Antibody variants against a DUF5615 family PIN-like protein

The target is a DUF5615 family PIN-like protein from Haliscomenobacteraceae: MKFIIDAHLPKVVCTYFIELGHEAIHTSDLMLGNKTTDQDITKTADEENAVVISKDSDFYHSFLLFRKPPKLILVKVGNMKLAEVKALFHREAGQLLDLLGNHDLIELHKDQIIAID

The starting antibody Fv, numbered sequentially along each chain: VH: QVQLVQSGAEVKKPGASVKVSCKAFGYTFLDHNIHWVRQAPGQGLEWVGWINPDLDVTKYAQKFQGRVTMTRDTSISTAYMELSRLRSDDTAVYYCAREEKEYFPRWFDVWGQGTMVTVSS VL: DIQMTQSPSSVSASVGDRVTIACRASQDVSNYLNWYQQRPGKAPQLLIYAASKLQSGVPSRFSGSGSGTDFTLTINSLQPEDFATYYCQQHRNNLTTFGGGTKLEIK

The two are predicted to dock like this:
């Protein structure tokens, strides 16, 4: 699978999916860097059939209206420290991958994963 | 000007180790992965692995797993490749290359000049 | 692992000729394919990225085409500086593989 991690999440999130044999990029590493827009991310995710991982509800609204991005992990963890975010994704990446086989919209919380669609 | 400058030629005996350096100039070292590629005399290009210098994350080709270590020193914008338990078929020119990318397509836009490593008894 | 097969392994041509070099991937690599030029005694240099995009400073006589498994590098109106070895490269799933190379020699 292909993953696009939004700039509001740490770059290290990519490594947990890469180590499981998937492709992952962080938007801060793109040639446009911090000028990369949510519209550009959504368009690319649709074209590449990629999963967006983000805290930003704008992707959730676009998913509901247009089914773009084609898959979304909405991260609802509040103000977690970097070490806690790393532990969360290290622990849950495998299960997130399994759920993405049957679901297009997933919420990731501190203590649970909710498959919505 | 974006540039990668490598350390000088090395002559080693079988069983020894070699460490090649690659110093980056003219860009933000942490923003780009560094790849290592070797070329035996008269042969094609062979990928060895890469390092993300920001996260200190590495990936190695299976052939080199257990013999190669890639590191970096961010204070001097320098990447390193160390190859241990050298054999005569490790004789090659070793290149470092900078990764550039769009979302998923990736390519090597800048190469170092190469470092000749000769392994002979 | 994705294997990359280049053909021909060598070609002789004259200045002004048109040359086509083929590259085949063992699996679909989308447009994640690059072309490099290596002159004798020099490091490789990027020519084409993302299958068809020309690197800055590369002459327009170079072009790339293809997607999926079959790719082509075309050089129109060969110049003396074009006699070199050419490599294709795929970069998918955080791994990369080079083709075996095509040596372009002056006739």

All structures and binding effects described here are predicted by computation, and none has been measured in a laboratory.

1. What does VH N52->D in CDR-H2 do to the starting design? Predicted affinity falls sharply. The asparagine has no steady contact with the target, and the aspartate variant cannot be placed reliably, so the contacts offer no explanation. The starting design remains the template.

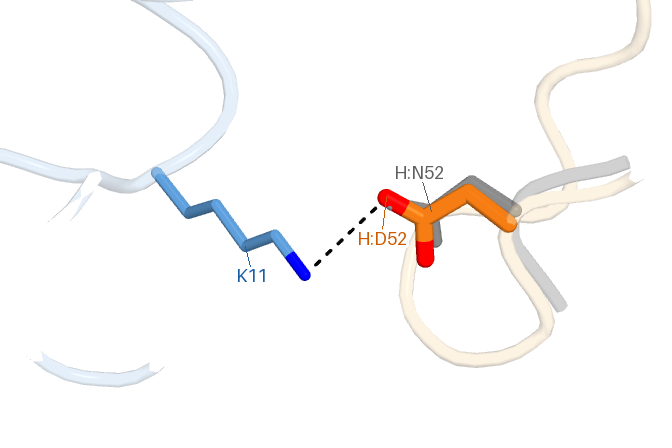
VH N52->D is shown with target K11, with the old side chain in gray, the new one in orange and the target in blue. Dashes in these pictures mark polar contacts in a single prediction; the discussion ignores those that don't recur across predictions.

2. How does VH V57->L in CDR-H2 fare? It is predicted to strengthen binding, and this variant becomes the template. Valine rests against T15 on a target helix, while leucine keeps that contact and also reaches target I18. The longer side chain probably covers more of the helix's nonpolar surface.

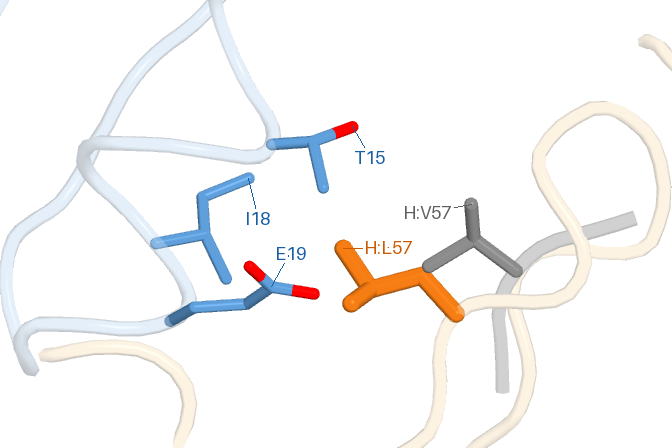
VH V57->L is shown with target T15, I18 and E19.

3. What follows from VH D54->E in the same loop? The variant ranks worse and is set aside. Either acid forms a salt bridge with target K11, but with glutamate, VH L57 loses target I18 and VL N93 loses its backbone hydrogen bond to target E23. Accommodating the extra methylene may nudge other parts of the interface out of position.

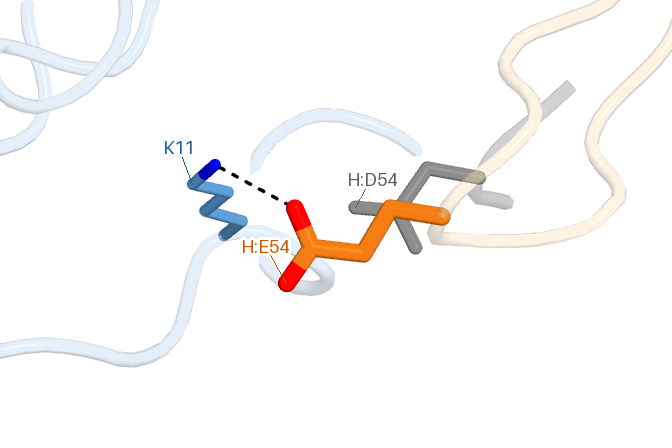
VH D54->E appears beside target K11.

4. What is the joint effect of VH L57->I + VL Y32->R + VL N94->D? Predicted affinity falls, and the template stays. VH I57 loses leucine's packing against target T15 and I18. In CDR-L1, tyrosine's hydrogen bonds to target K2 and E48 give way to arginine's salt bridges with target E23 and E48, at the price of a positive charge near K2. In CDR-L3, VL D94 gives up a hydrogen bond to the target H22 backbone and only grazes target I18, while VL N93 loses its bond to E23. No single change can be assigned the loss.

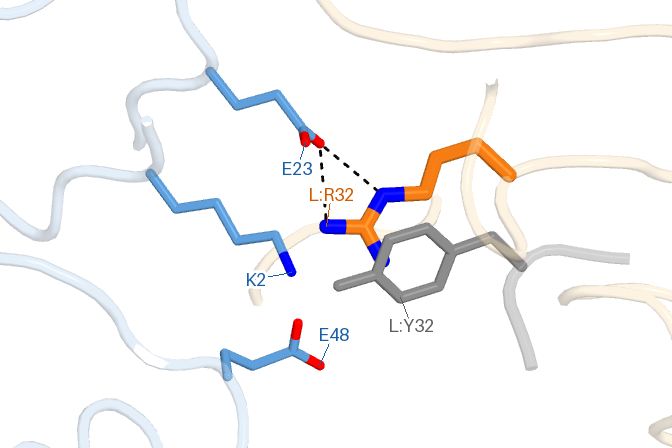
VL Y32->R is shown with target K2, E23 and E48.

5. How does VL N93->F in CDR-L3 compare with the template? It ranks far worse and is dropped. The asparagine makes a backbone hydrogen bond to E23 on a target strand, whereas the variant has no dependable binding pose. The rigid ring may be hard to accommodate, though no contacts confirm this.

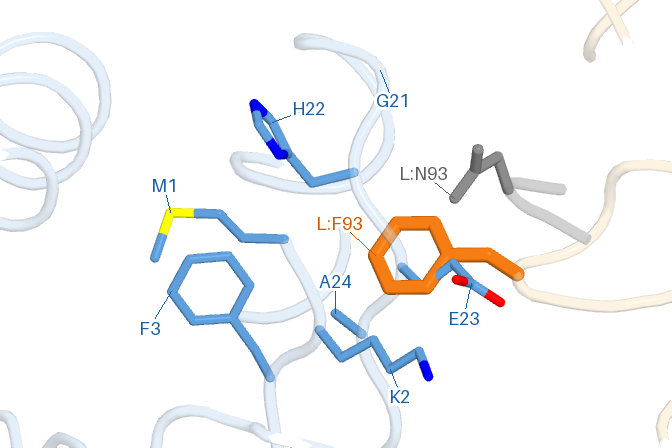
VL N93->F is laid onto the earlier design's pose, with target residues including K2, H22 and E23.

6. What happens with VH Y103->R in CDR-H3? The change is predicted to be very harmful and is not kept. Tyrosine nestles among target I4, I25, L30, D40 and T44 and hydrogen-bonds to D40. With arginine the complex is too uncertain to interpret, but a charged group plausibly suits this largely nonpolar pocket poorly.

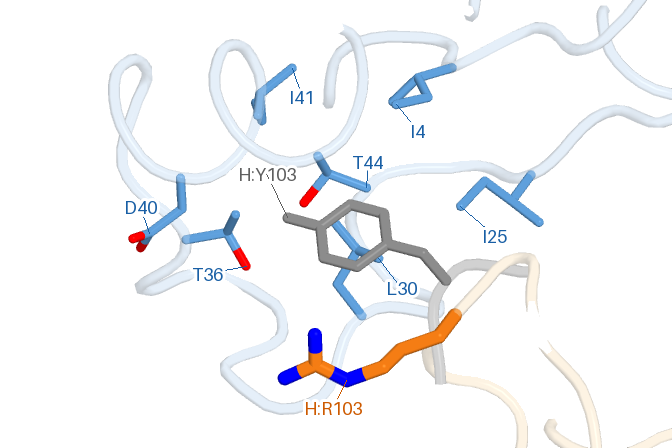
VH Y103->R appears among target residues including I4, I25, L30 and D40.

7. What comes of reversing a charge in CDR-H1 with VH D31->K? Predicted affinity rises greatly, making this the new template. Aspartate has no stable target contact, while lysine brushes target S28, D29 and L30. Elsewhere, VH F104 gains packing against target F3. Since the lysine's contacts are so light, a likely benefit is the replacement of negative charge with positive near target D29.

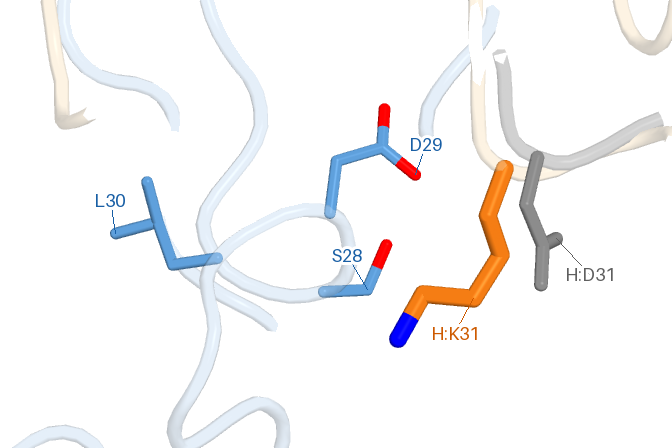
VH D31->K is shown with target S28, D29 and L30.

8. Where does VH R106->L in CDR-H3 rank? It ranks far worse, so arginine stays. Arginine only skims target A24 and I25, and leucine makes no steady contact. Yet the pose shifts: VH K101 loses its salt bridge to target D29, and VH Y103 loses both its hydrogen bond and its packing with target D40. The arginine may help hold the loop in its binding position.

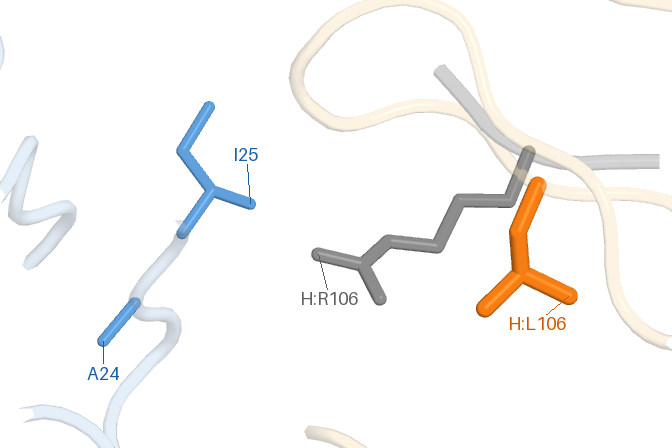
VH R106->L appears with target A24 and I25.

9. What does VH L55->S do in CDR-H2? It is predicted to weaken binding and is left behind. Leucine lies against K11 and V12 on the target helix, whereas serine makes only glancing contact with target T15. A small polar side chain probably cannot replace that nonpolar packing.

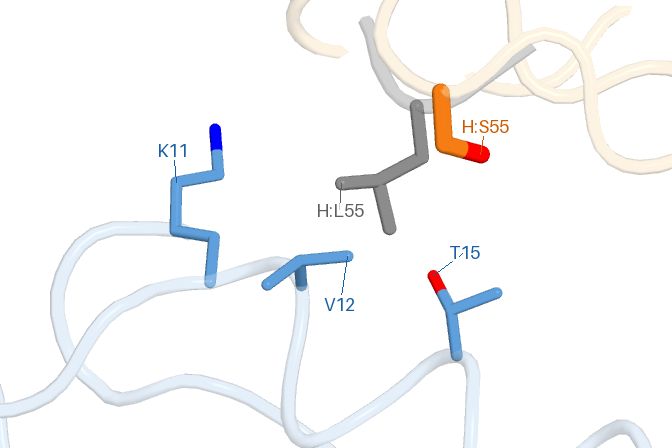
VH L55->S is shown with target K11, V12 and T15.

10. How does the combination VH N52->D + VH K101->R + VL T96->F fare? It is predicted to be helpful, and all three changes enter the template. VH D52 gains a salt bridge with target K11, although it also lies near the like-charged target D29. In CDR-H3, VH R101 trades lysine's packing and salt bridge with D29 for faint contact with target I25 and D29. Neither residue at VL 96 in CDR-L3 steadily touches the target, and VH L57 loses a contact with target E19. The new salt bridge may contribute, but the effects cannot be separated, and VH N52->D alone ranks far worse in the starting design.

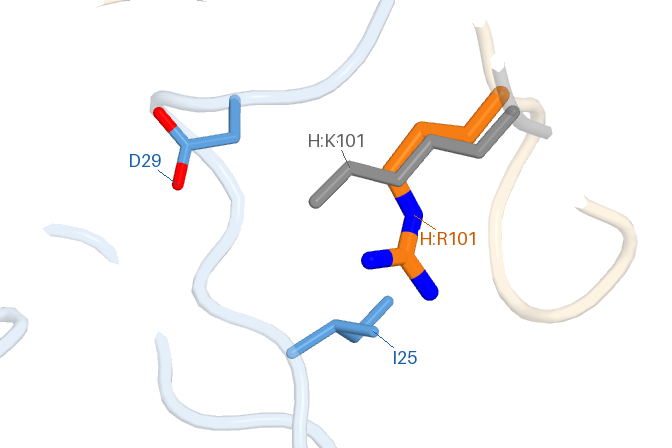
VH K101->R appears with target I25 and D29.

11. What is the effect of VH Y103->I on this template? Predicted affinity falls steeply, and tyrosine is retained. Isoleucine still meets target I4, L30 and T44 but loses I25, I41 and D40, including the hydrogen bond. Neighboring VH F104 gains target T44 and loses target E23. The shorter, branched side chain seems unable to fill the pocket.

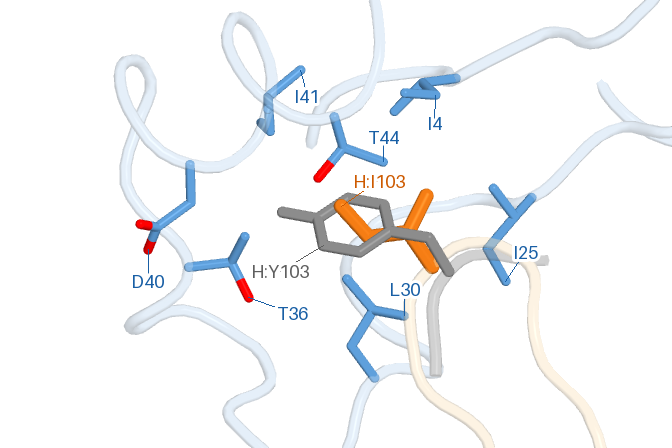
VH Y103->I is shown among target residues including I4, L30, I41 and T44.

12. And what of VH Y103->L? It is predicted to weaken binding greatly and is also discarded. Leucine keeps target I25, L30 and T44, but lacks tyrosine's contacts with target I4, D40 and I41 and has no hydroxyl to offer. Hydrophobicity alone appears insufficient here.

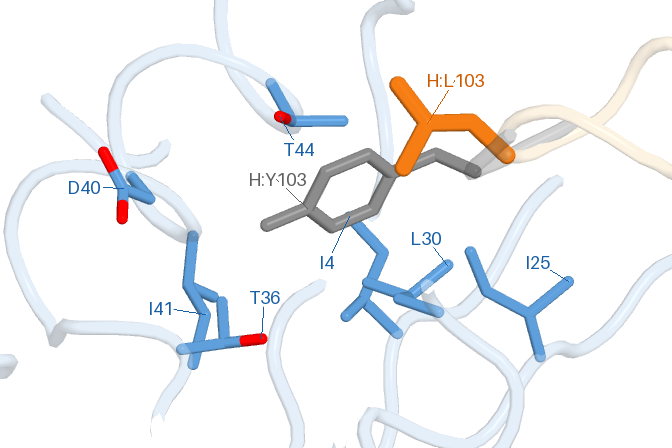
VH Y103->L appears among target residues including I25, L30, D40 and T44.

13. How does VL N93->L compare? It is predicted to be harmless, ranking about level with the template, which stays. In this template asparagine touches target E23 only lightly, while leucine makes a backbone hydrogen bond to it. Such a bond needs no particular side chain, which may explain why leucine is tolerated, while the bulkier phenylalanine may not fit.

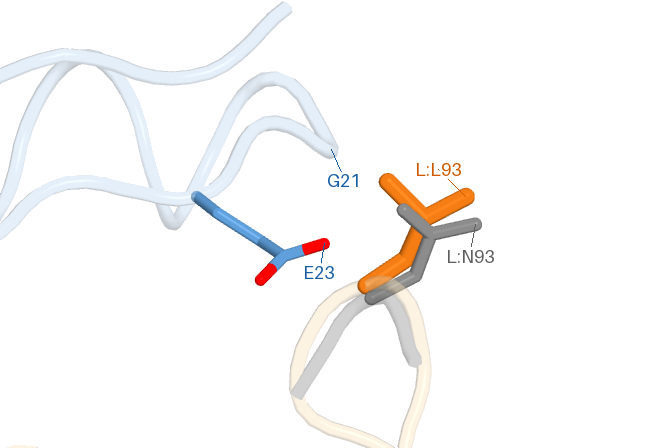
VL N93->L is shown with target G21 and E23.

14. What results from VH L55->Y + VH L57->N + VH Y103->H? The variant ranks far worse, and none of its changes is kept. In the template, the two leucines cover target K11, V12, T15 and I18, and tyrosine fills the pocket beside target D40. No trustworthy pose emerges for the variant. Disturbing both patches may be responsible, but each change's share is unknown.

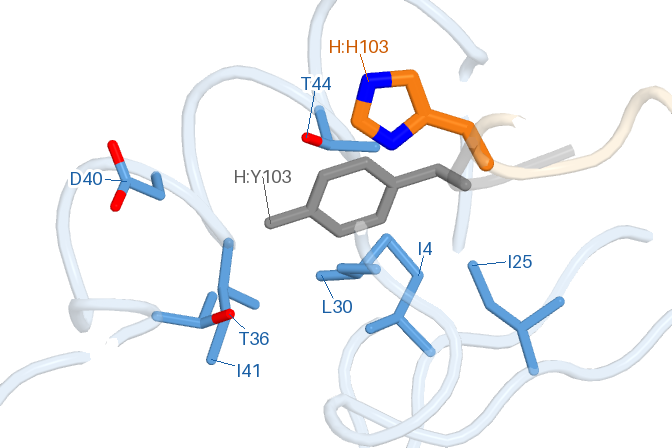
VH Y103->H appears among target residues including I4, I25, D40 and T44.

15. What does VH E102->Y do in CDR-H3? Predicted affinity is essentially unchanged, so the template keeps glutamate. The acid grazes target L30, and tyrosine grazes target L30 and D40. Neither engages closely, suggesting that this side chain sits at the margin of the interface.

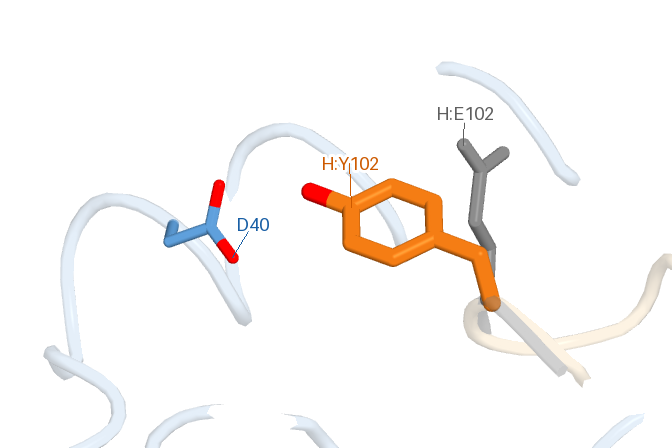
VH E102->Y is shown with target D40.

16. How does VL R92->K in CDR-L3 fare? It ranks about the same and is not carried forward. Arginine has only a faint contact with target E23, and lysine has no steady one. With the charge preserved, there is probably little to gain or lose.

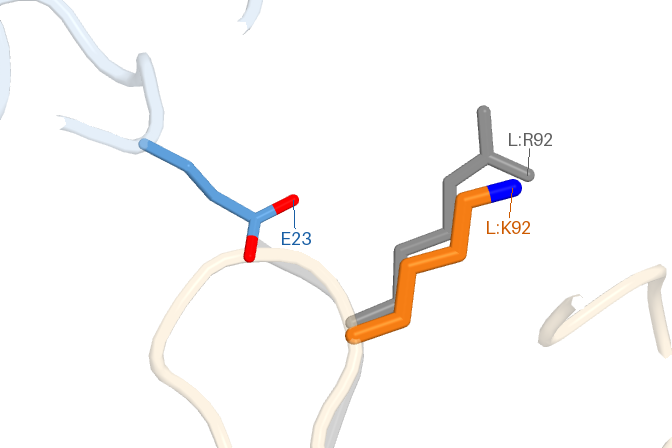
VL R92->K appears with target E23.

17. What happens with VH L57->I + VH Y103->F + VL N94->L? The set is predicted to be very harmful, and the template stands. VH I57 keeps target I18 but loses T15. VH F103 stays in the pocket, exchanging target I25 for T36, but cannot hydrogen-bond to target D40, while VH F104 gains target T44. VL L94 loses the bond to the target H22 backbone and merely brushes E23. The missing hydrogen bonds are plausible causes, although this variant isolates neither.

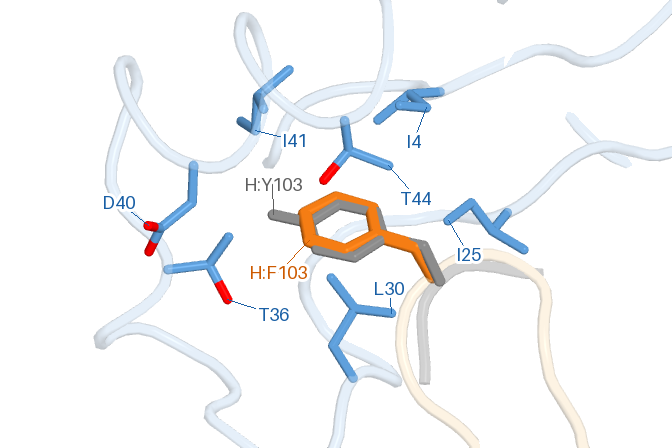
VH Y103->F is shown among target residues including I25, T36, D40 and I41.

The best design overall is variant 10, which carries VH D31->K + VH N52->D + VH V57->L + VH K101->R + VL T96->F. It ranks far better than the start and has a confidently predicted interface.

Its sequence is: VH: QVQLVQSGAEVKKPGASVKVSCKAFGYTFLKHNIHWVRQAPGQGLEWVGWIDPDLDLTKYAQKFQGRVTMTRDTSISTAYMELSRLRSDDTAVYYCAREEREYFPRWFDVWGQGTMVTVSS VL: DIQMTQSPSSVSASVGDRVTIACRASQDVSNYLNWYQQRPGKAPQLLIYAASKLQSGVPSRFSGSGSGTDFTLTINSLQPEDFATYYCQQHRNNLFTFGGGTKLEIK

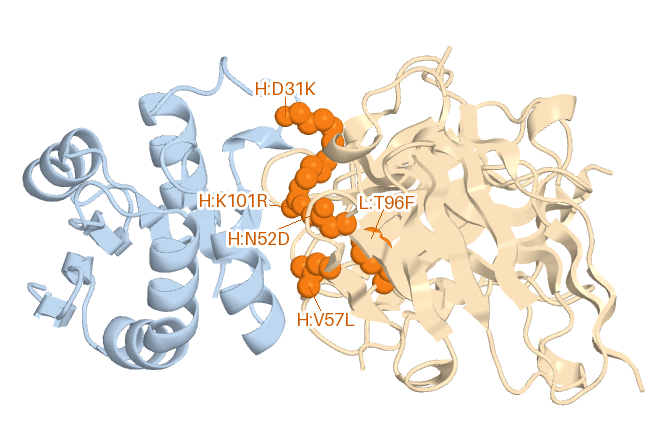
The whole final complex is shown with the target in pale blue, the binder in pale orange and the side chains that differ from the start as orange spheres.

What, then, does this target want from a binder? The predictions favor an aromatic pair in CDR-H3. VH Y103 combines a ring that packs among target I4, I25, L30, I41 and T44 with a hydrogen bond to target D40. VH F104, which is not varied, covers target K2, F3, I4, E23, I25, E48 and A50.

Along the target helix from K11 to I18, they favor leucines at VH 55 and 57, and aspartate over glutamate at VH 54. VH D52 also pairs with target K11, but has support only in combination with other changes. Lysine is preferred to aspartate at VH 31, near target D29. VL Y32 and VL N94 supply modelled hydrogen bonds to target K2, E48 and the H22 backbone, and variants replacing them along with other residues rank worse.

The predictions argue against arginine or aliphatic replacements at VH 103, serine at VH 55, phenylalanine at VL 93, and leucine in place of VH R106, however little that arginine touches the target.